# Design review: a minibinder for the AKAP1 KH domain

Target, the KH domain of mouse mitochondrial A-kinase anchor protein 1: LIIWEIEVPKHLVGRLIGKQGRYVSFLKQTSGAKIYISTLPYTQNIQICHIEGSQHHVDKALNLI

Starting minibinder, 82 residues: SDAEADALAARRGGGPPSPEQARNMARILRRLIREVRRRGLSPELIRRARRALRLLRNPTPVEYAEAGREVFLLALEVAAQD

Modelled complex:
């Protein structure tokens, strides 16, 4: 299985999540990948997005964006 | 962090990406370049996409992971330009 960790600028985190979480939910459902965002102990404008699953599921999440 | 980047490379489920996987990512990058041009977005986005394309020509696992992160971020940037 594959785990991808992506440093996402905070101004883009809202786009990834979408209104009421609808975009991230769409990505999860359609790709089959586990997707979640955590906060790192940074003073800067970055959060980590975790994408986990089979190579197929992770690739599909990437294509849907 | 550097440790996280190394962990990503180690956890990619086997080894260096196949030529097919690299080609798929390159296709996505070319699509993003077309969208940037069509929508008149920043030329910097094209430069970032071309850099990622170079990484994919014969990628190590680290280079593949870096290119994948860039594709993800570029797709978000393009989508954010509504």
């Amino acid at each position: 299985l594959i785990i991808w960790e992506i440093e996402v600028p905070k101004h883009l985190v809202g786009r990834l999540i979408g209104k009421q979480g609808r975009y991230v939910s769409f990505l999860k459902q359609t790709s089959g990948a586990k997707i979640y965002i955590s906060t790192l102990p940074y003073t800067q404008n970055i959060q980590i997005c975790h994408i986990e699953g089979s190579q197929h599921h992770v690739d599909k999440a990437l294509n849907l964006i | 962090s550097d440790a996280e980047a190394d962990a990503l490379a180690a956890r990619r489920g086997g080894g260096p990406p196949s030529p097919e996987q690299a080609r798929n990512m390159a296709r996505i990058l070319r699509r993003l370049i077309r969208e940037v041009r069509r929508r008149g977005l920043s030329p910097e986005l094209i430069r970032r996409a071309r850099r990622a394309l170079r990484l994919l020509r014969n990628p190590t696992p680290v280079e593949y992971a870096e290119a994948g992160r860039e594709v993800f971020l570029l797709a978000l940037e393009v989508a954010a330009q509504d």

The site centered on a hydrophobic patch formed by target strand residues Ile6, Val8 and Ile51, helical residues Leu12, Leu16 and Leu62, and Ile65. The binder's third helix covered this patch and reached target Arg15, while its first helix met target Gln55 and Asn63.

All structures and binding outcomes here were predicted by computer, not measured.

## 1. p.Ile28Val

Binder Ile28, in the first helix, rested against target Asn63. With valine, predicted affinity fell. The mutant could not be placed reliably on the target, but losing a methyl group may have loosened the packing at this edge.

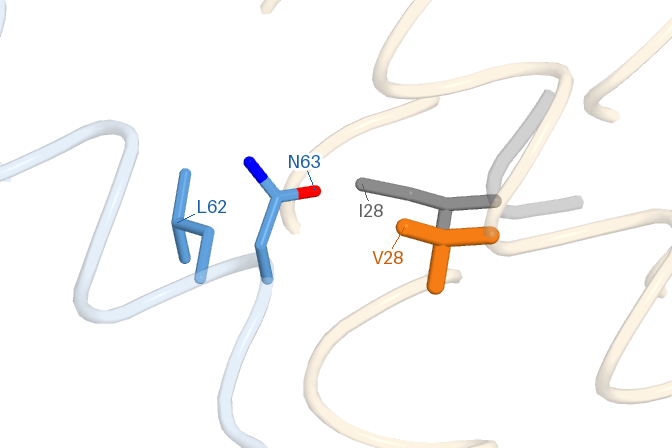
The p.Ile28Val swap near target Leu62 and Asn63, with the old side chain gray, the new one orange and target residues blue. These views use one predicted model apiece and draw its polar contacts as dashes; only those that persist from model to model count as bonds in the text.

## 2. p.Glu77Gln

Binder Glu77, in the third helix, touched target Leu12. The swap was predicted to destabilize the complex, and the binding geometry became uncertain. Glutamine keeps roughly the same shape, so the charge may have mattered, although a contact with leucine did not explain why.

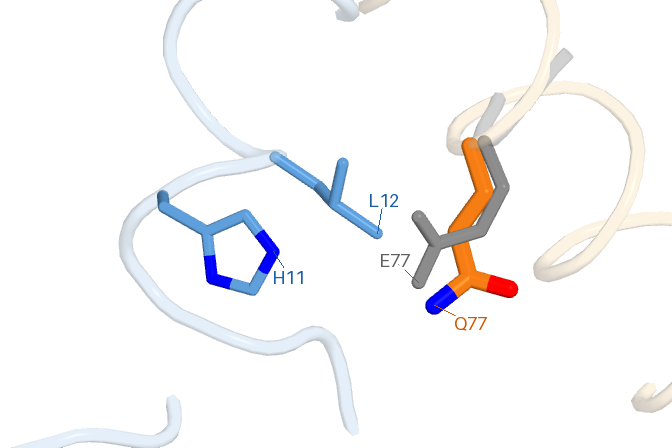
The p.Glu77Gln swap beside target His11 and Leu12.

## 3. p.Arg11Val + p.Phe72Gln

Arg11, on the binder's strand, grazed target Ile2 and Ile3. Binder Phe72, in the third helix, sat among target Ile6, Leu16, Ile51, Leu62 and Ile65. This mutant was a poorer predicted binder, with no dependable structure. A polar amide in the hydrophobic center was the likelier cause, but neither swap was tested alone.

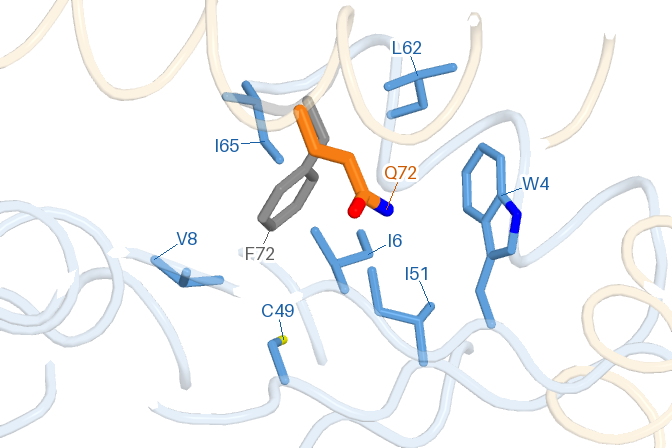
The p.Phe72Gln swap overlaid on the parent pose, among target residues including Ile6, Ile51, Leu62 and Ile65.

## 4. p.Leu73Tyr

From the third helix, binder Leu73 lay against target Ile6 and Val8. Computed binding went down with tyrosine. Its contacts could not be assigned, though the larger, hydroxyl-bearing ring may have fitted poorly against the target's strand.

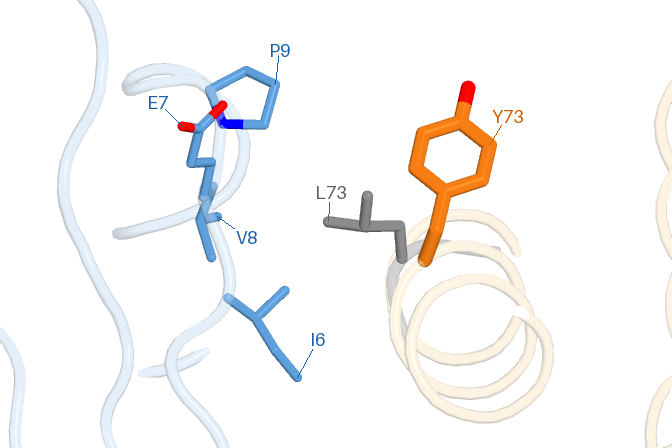
The p.Leu73Tyr swap alongside target Ile6, Glu7, Val8 and Pro9.

## 5. p.Glu35Arg

Binder Glu35, in the first helix, had no lasting contact with the target. Reversing its charge left predicted affinity about the same, and the swap was not kept. Arginine also stayed clear of the target, which probably explained the tolerance.

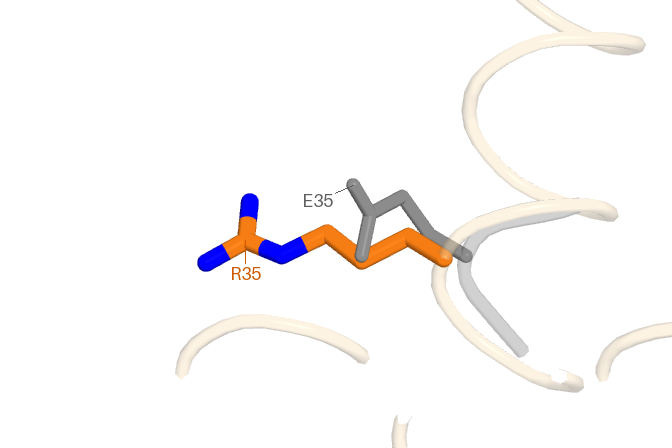
The p.Glu35Arg swap, with no target residue near enough to draw.

## 6. p.Arg69Ala + p.Leu76Phe

In the binder's third helix, Arg69 leaned on target Ile6, and Leu76 on target Leu12 and Leu16. The mutant was predicted to bind more weakly, and its placement was unclear. Alanine may have removed useful packing, phenylalanine may have crowded the target's helix, or both.

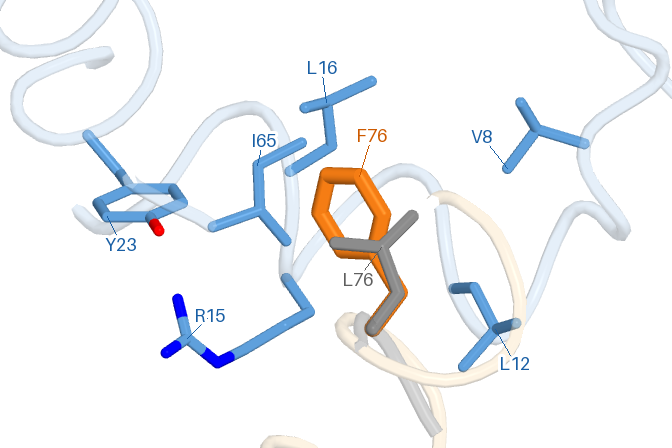
The p.Leu76Phe swap overlaid on the parent pose, near target Leu12, Arg15 and Leu16.

## 7. p.Arg12Trp + p.Ala75Gly

Binder Arg12, on the strand, had no consistent target partner, while binder Ala75, in the third helix, touched target Ile65. Predicted affinity fell, and no trustworthy arrangement emerged. Glycine removes a packing methyl group and tends to loosen helices, but the tryptophan could also have been responsible.

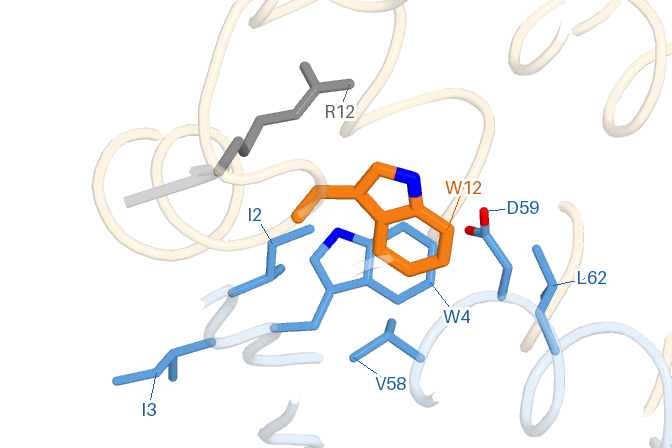
The p.Arg12Trp swap overlaid on the parent pose, near target Ile2, Ile3, Trp4 and Asp59.

## 8. p.Arg69Glu + p.Leu76Met

Binder Arg69 covered target Ile6, and binder Leu76 met target Leu12 and Leu16. Together, these swaps were predicted to destabilize the complex, leaving the new contacts unresolved. Glutamate might have been repelled by target Glu7, or flexible methionine might have packed less snugly than leucine.

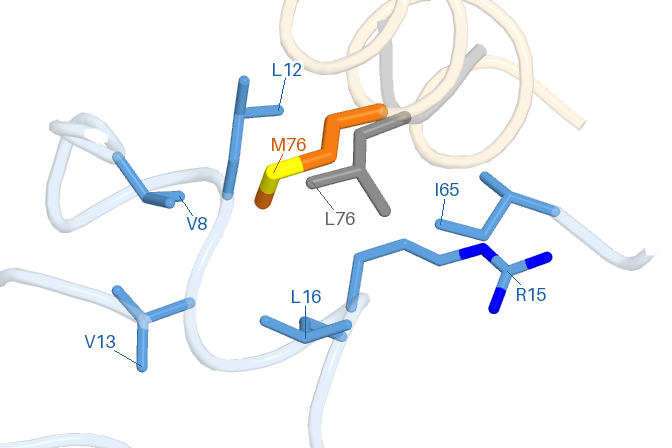
The p.Leu76Met swap overlaid on the parent pose, near target Val8, Leu12, Arg15 and Leu16.

## 9. p.Arg12Tyr

Binder Arg12, which held no persistent target contact, was changed alone. Computed binding went down, and the mutant lacked a well-defined position. The contacts did not explain this loss, which suggested that a residue could matter without an obvious partner.

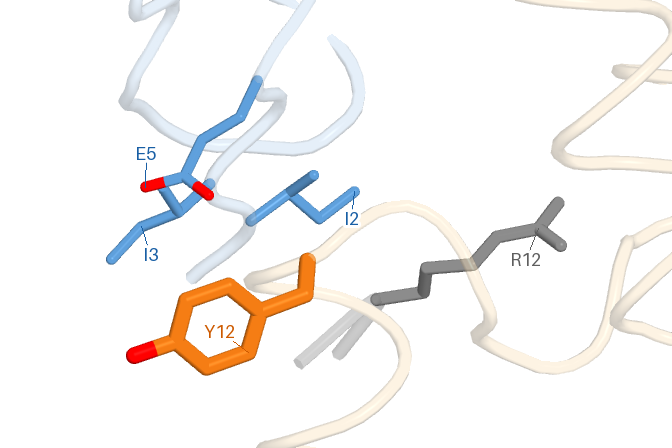
The p.Arg12Tyr swap overlaid on the parent pose, beside target Ile2, Ile3 and Glu5.

## 10. p.Leu76Val

Binder Leu76 nestled against target Leu12 and Leu16. Valine made a poorer predicted binder, so the starting design remained the parent sequence. No reliable contacts were available, but a shorter, beta-branched side chain plausibly reached the target leucines less well and suited the helix less.

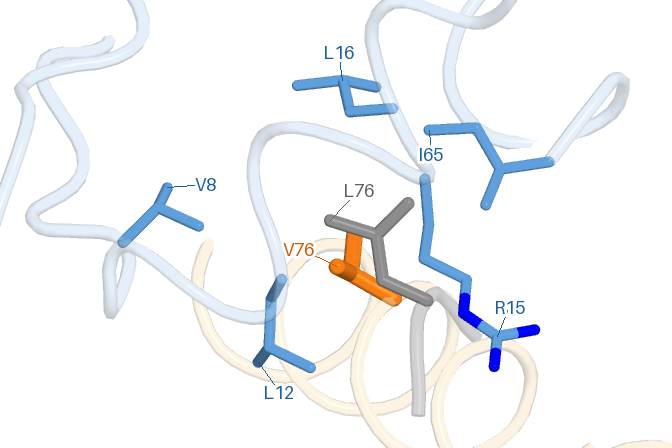
The p.Leu76Val swap near target Leu12, Arg15, Leu16 and Ile65.

## 11. p.Ala79Arg

Near the end of the third helix, binder Ala79 touched target Arg15. The mutant was predicted to bind more tightly and became the parent sequence. Arg79 lay against target Tyr23, while binder Phe72 lost contact with target Leu62. The gain probably came from arginine's reach, since its long chain and flat, charged tip both suit an aromatic ring.

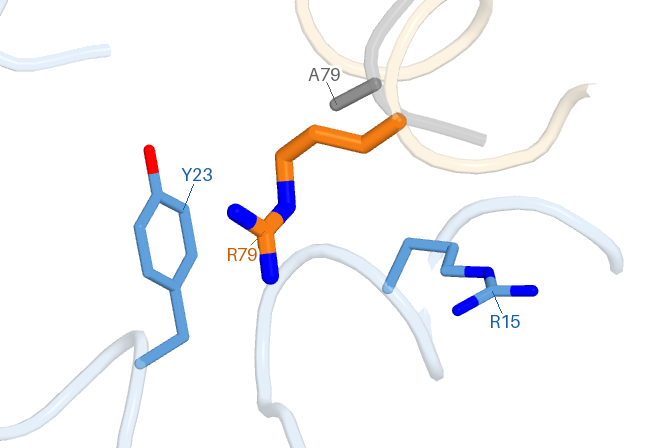
The p.Ala79Arg swap with target Arg15 and Tyr23.

## 12. p.Phe72Ile + p.Val78Ile

In the new parent sequence, binder Phe72 contacted target Ile6, Leu16, Cys49, Ile51 and Ile65. Val78, on the same binder helix, had no regular target partner. Predicted affinity rose sharply, and both swaps were carried forward.

Ile72 settled against target Ile6 and Leu62, while Ile78 stayed off the interface. Binder Leu8 and Ala10 gained backbone hydrogen bonds to the backbones of target Glu7 and Glu5, respectively, and binder Arg11 met target Trp4. Binder Leu76 gave up a contact with target Ile65.

The smaller hydrophobic residue at position 72 may have let the binder seat itself so that the two strands paired. A contribution from Ile78 could not be excluded.

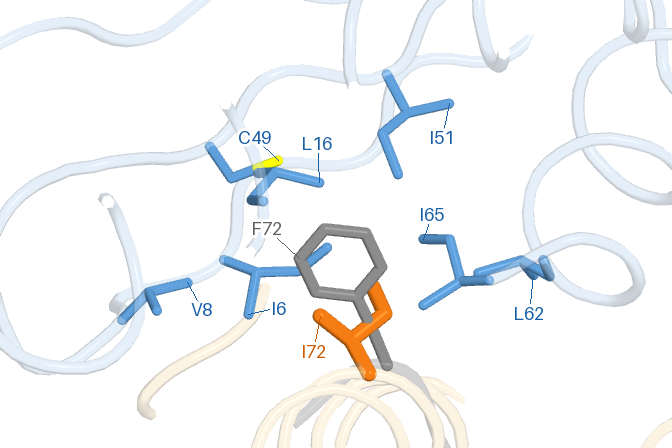
The p.Phe72Ile swap among target residues including Ile6, Leu16, Cys49, Ile51 and Leu62.

## 13. p.Leu8Arg + p.Arg11Pro

Binder Leu8, in the loop before the strand, shared a backbone hydrogen bond with target Glu7, and binder Arg11 rested on target Trp4. Computed binding went down.

Pro11 still touched Trp4 and binder Ile72 picked up target Ile65, but Arg8 made no stable contact and the bond from binder Ala10 to target Glu5 disappeared. Either swap could have frayed the pairing: proline restricts the backbone and lacks an amide hydrogen, while arginine may have shifted the loop.

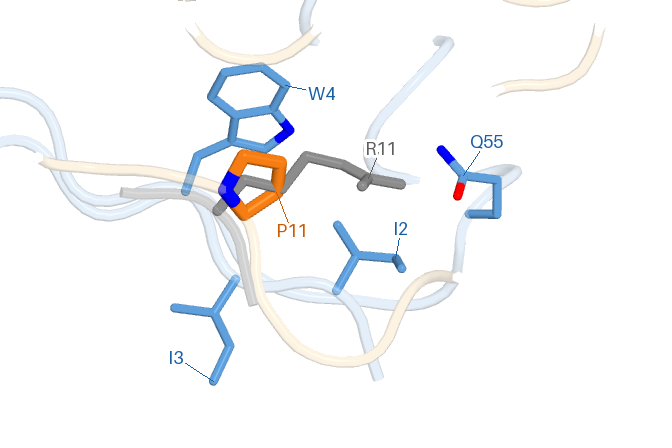
The p.Arg11Pro swap near target Ile2, Ile3, Trp4 and Gln55.

## 14. p.Met25Trp + p.Gly68Tyr

Binder Met25, in the first helix, pressed against target Trp4, which binder Gly68 in the third helix only brushed. The mutant was predicted to bind far more weakly, and no credible docking emerged. Two added rings probably overfilled the space around Trp4 or disturbed the binder's own helix packing, though their effects were not separated.

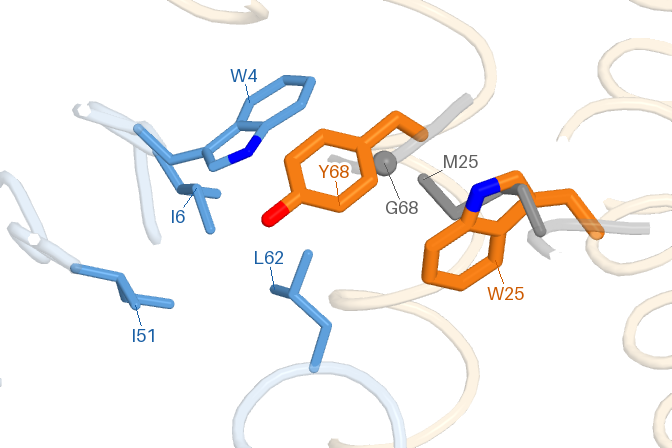
The p.Met25Trp + p.Gly68Tyr swaps near target Trp4, Ile6, Ile51 and Leu62.

## 15. p.Arg12Trp + p.Ile72Tyr

By now, binder Arg12 formed a backbone hydrogen bond with target Ile3 and a salt bridge with target Glu5. Binder Ile72 touched target Ile6 and Leu62. Predicted affinity fell steeply, and the mutant's orientation was uncertain. Tryptophan could not keep the salt bridge, and tyrosine brought bulk and a hydroxyl to the hydrophobic center, so either could have contributed.

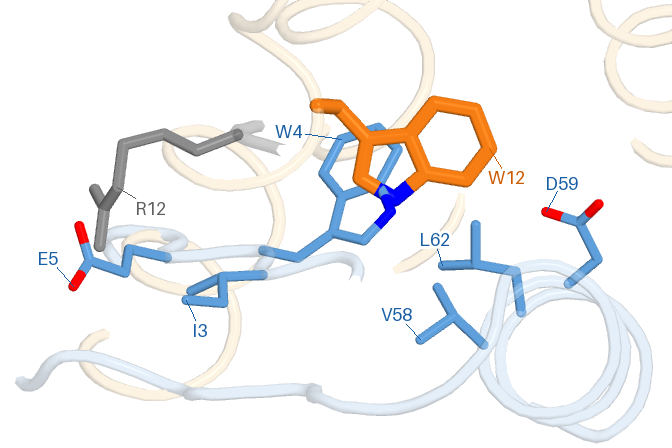
The p.Arg12Trp swap overlaid on the parent pose, near target Ile3, Trp4 and Glu5.

## 16. p.Leu8Ala

Binder Leu8 held target Glu7 through a backbone hydrogen bond. Alanine made a much poorer predicted binder, and the parent sequence was retained.

Ala8 lost that bond, binder Ala10 lost its bond to target Glu5, and binder Arg12 lost both its bond to target Ile3 and its salt bridge. Binder Ile72 gained a contact with target Ile65. Alanine can make the same backbone bonds as leucine, so the leucine side chain probably helped position this segment for pairing.

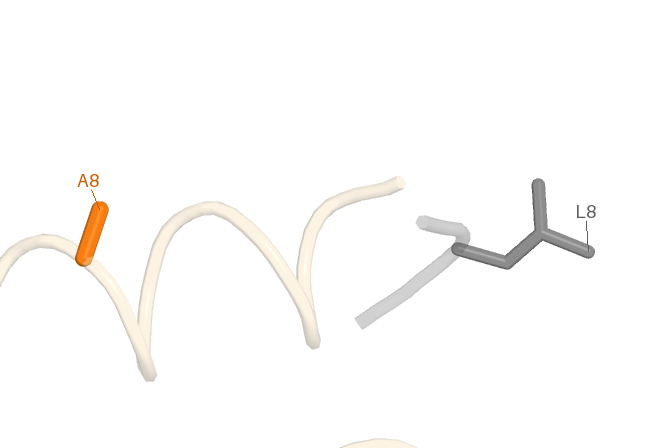
The p.Leu8Ala swap, with the parent binder overlaid on the new pose and no target residue near enough to draw.

## The best design and what the target wants

The best design carried p.Phe72Ile + p.Val78Ile + p.Ala79Arg. It was a far better predicted binder than the start, with a confidently modelled interface.

Final sequence: SDAEADALAARRGGGPPSPEQARNMARILRRLIREVRRRGLSPELIRRARRALRLLRNPTPVEYAEAGREVILLALEIRAQD

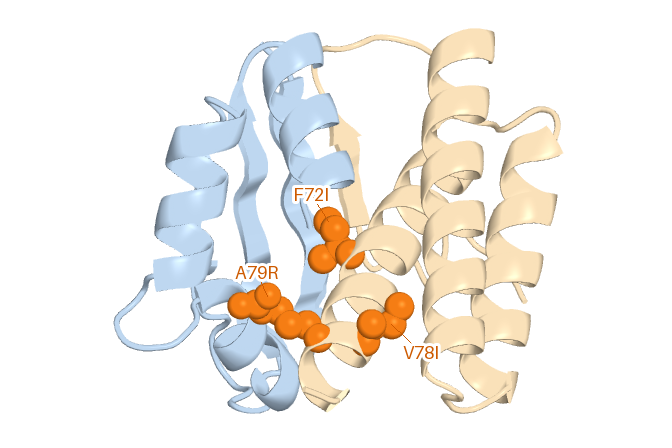
The final complex, with the target pale blue, the binder pale orange and side chains that differ from the start as orange spheres.

The predictions favored a helix presenting aliphatic side chains to the hydrophobic patch: binder Ile72 against target Ile6 and Leu62, Leu73 against target Val8, Ala75 against target Ile65, and Leu76 against target Leu12, Arg15 and Leu16. Around that center, they preferred isoleucine at binder position 28, glutamate at 77 and arginine at 79, which reached target Tyr23 and hydrogen-bonded to the backbone of target Arg15.

They also favored backbone pairing of binder positions 8, 10 and 12 with target Glu7, Glu5 and Ile3, with leucine at 8 and a salt-bridging arginine at 12. Binder Arg11, Met25 and Tyr64 packed around target Trp4.

On the evidence of single swaps, the predictions argued against shortening binder Leu8, Ile28 or Leu76, neutralizing Glu77, or placing tyrosine at 12 or 73. Paired swaps gave less certain warnings against polar groups at binder position 72, proline at 11, glycine at 75, large rings at 25 and 68, and replacing Arg69.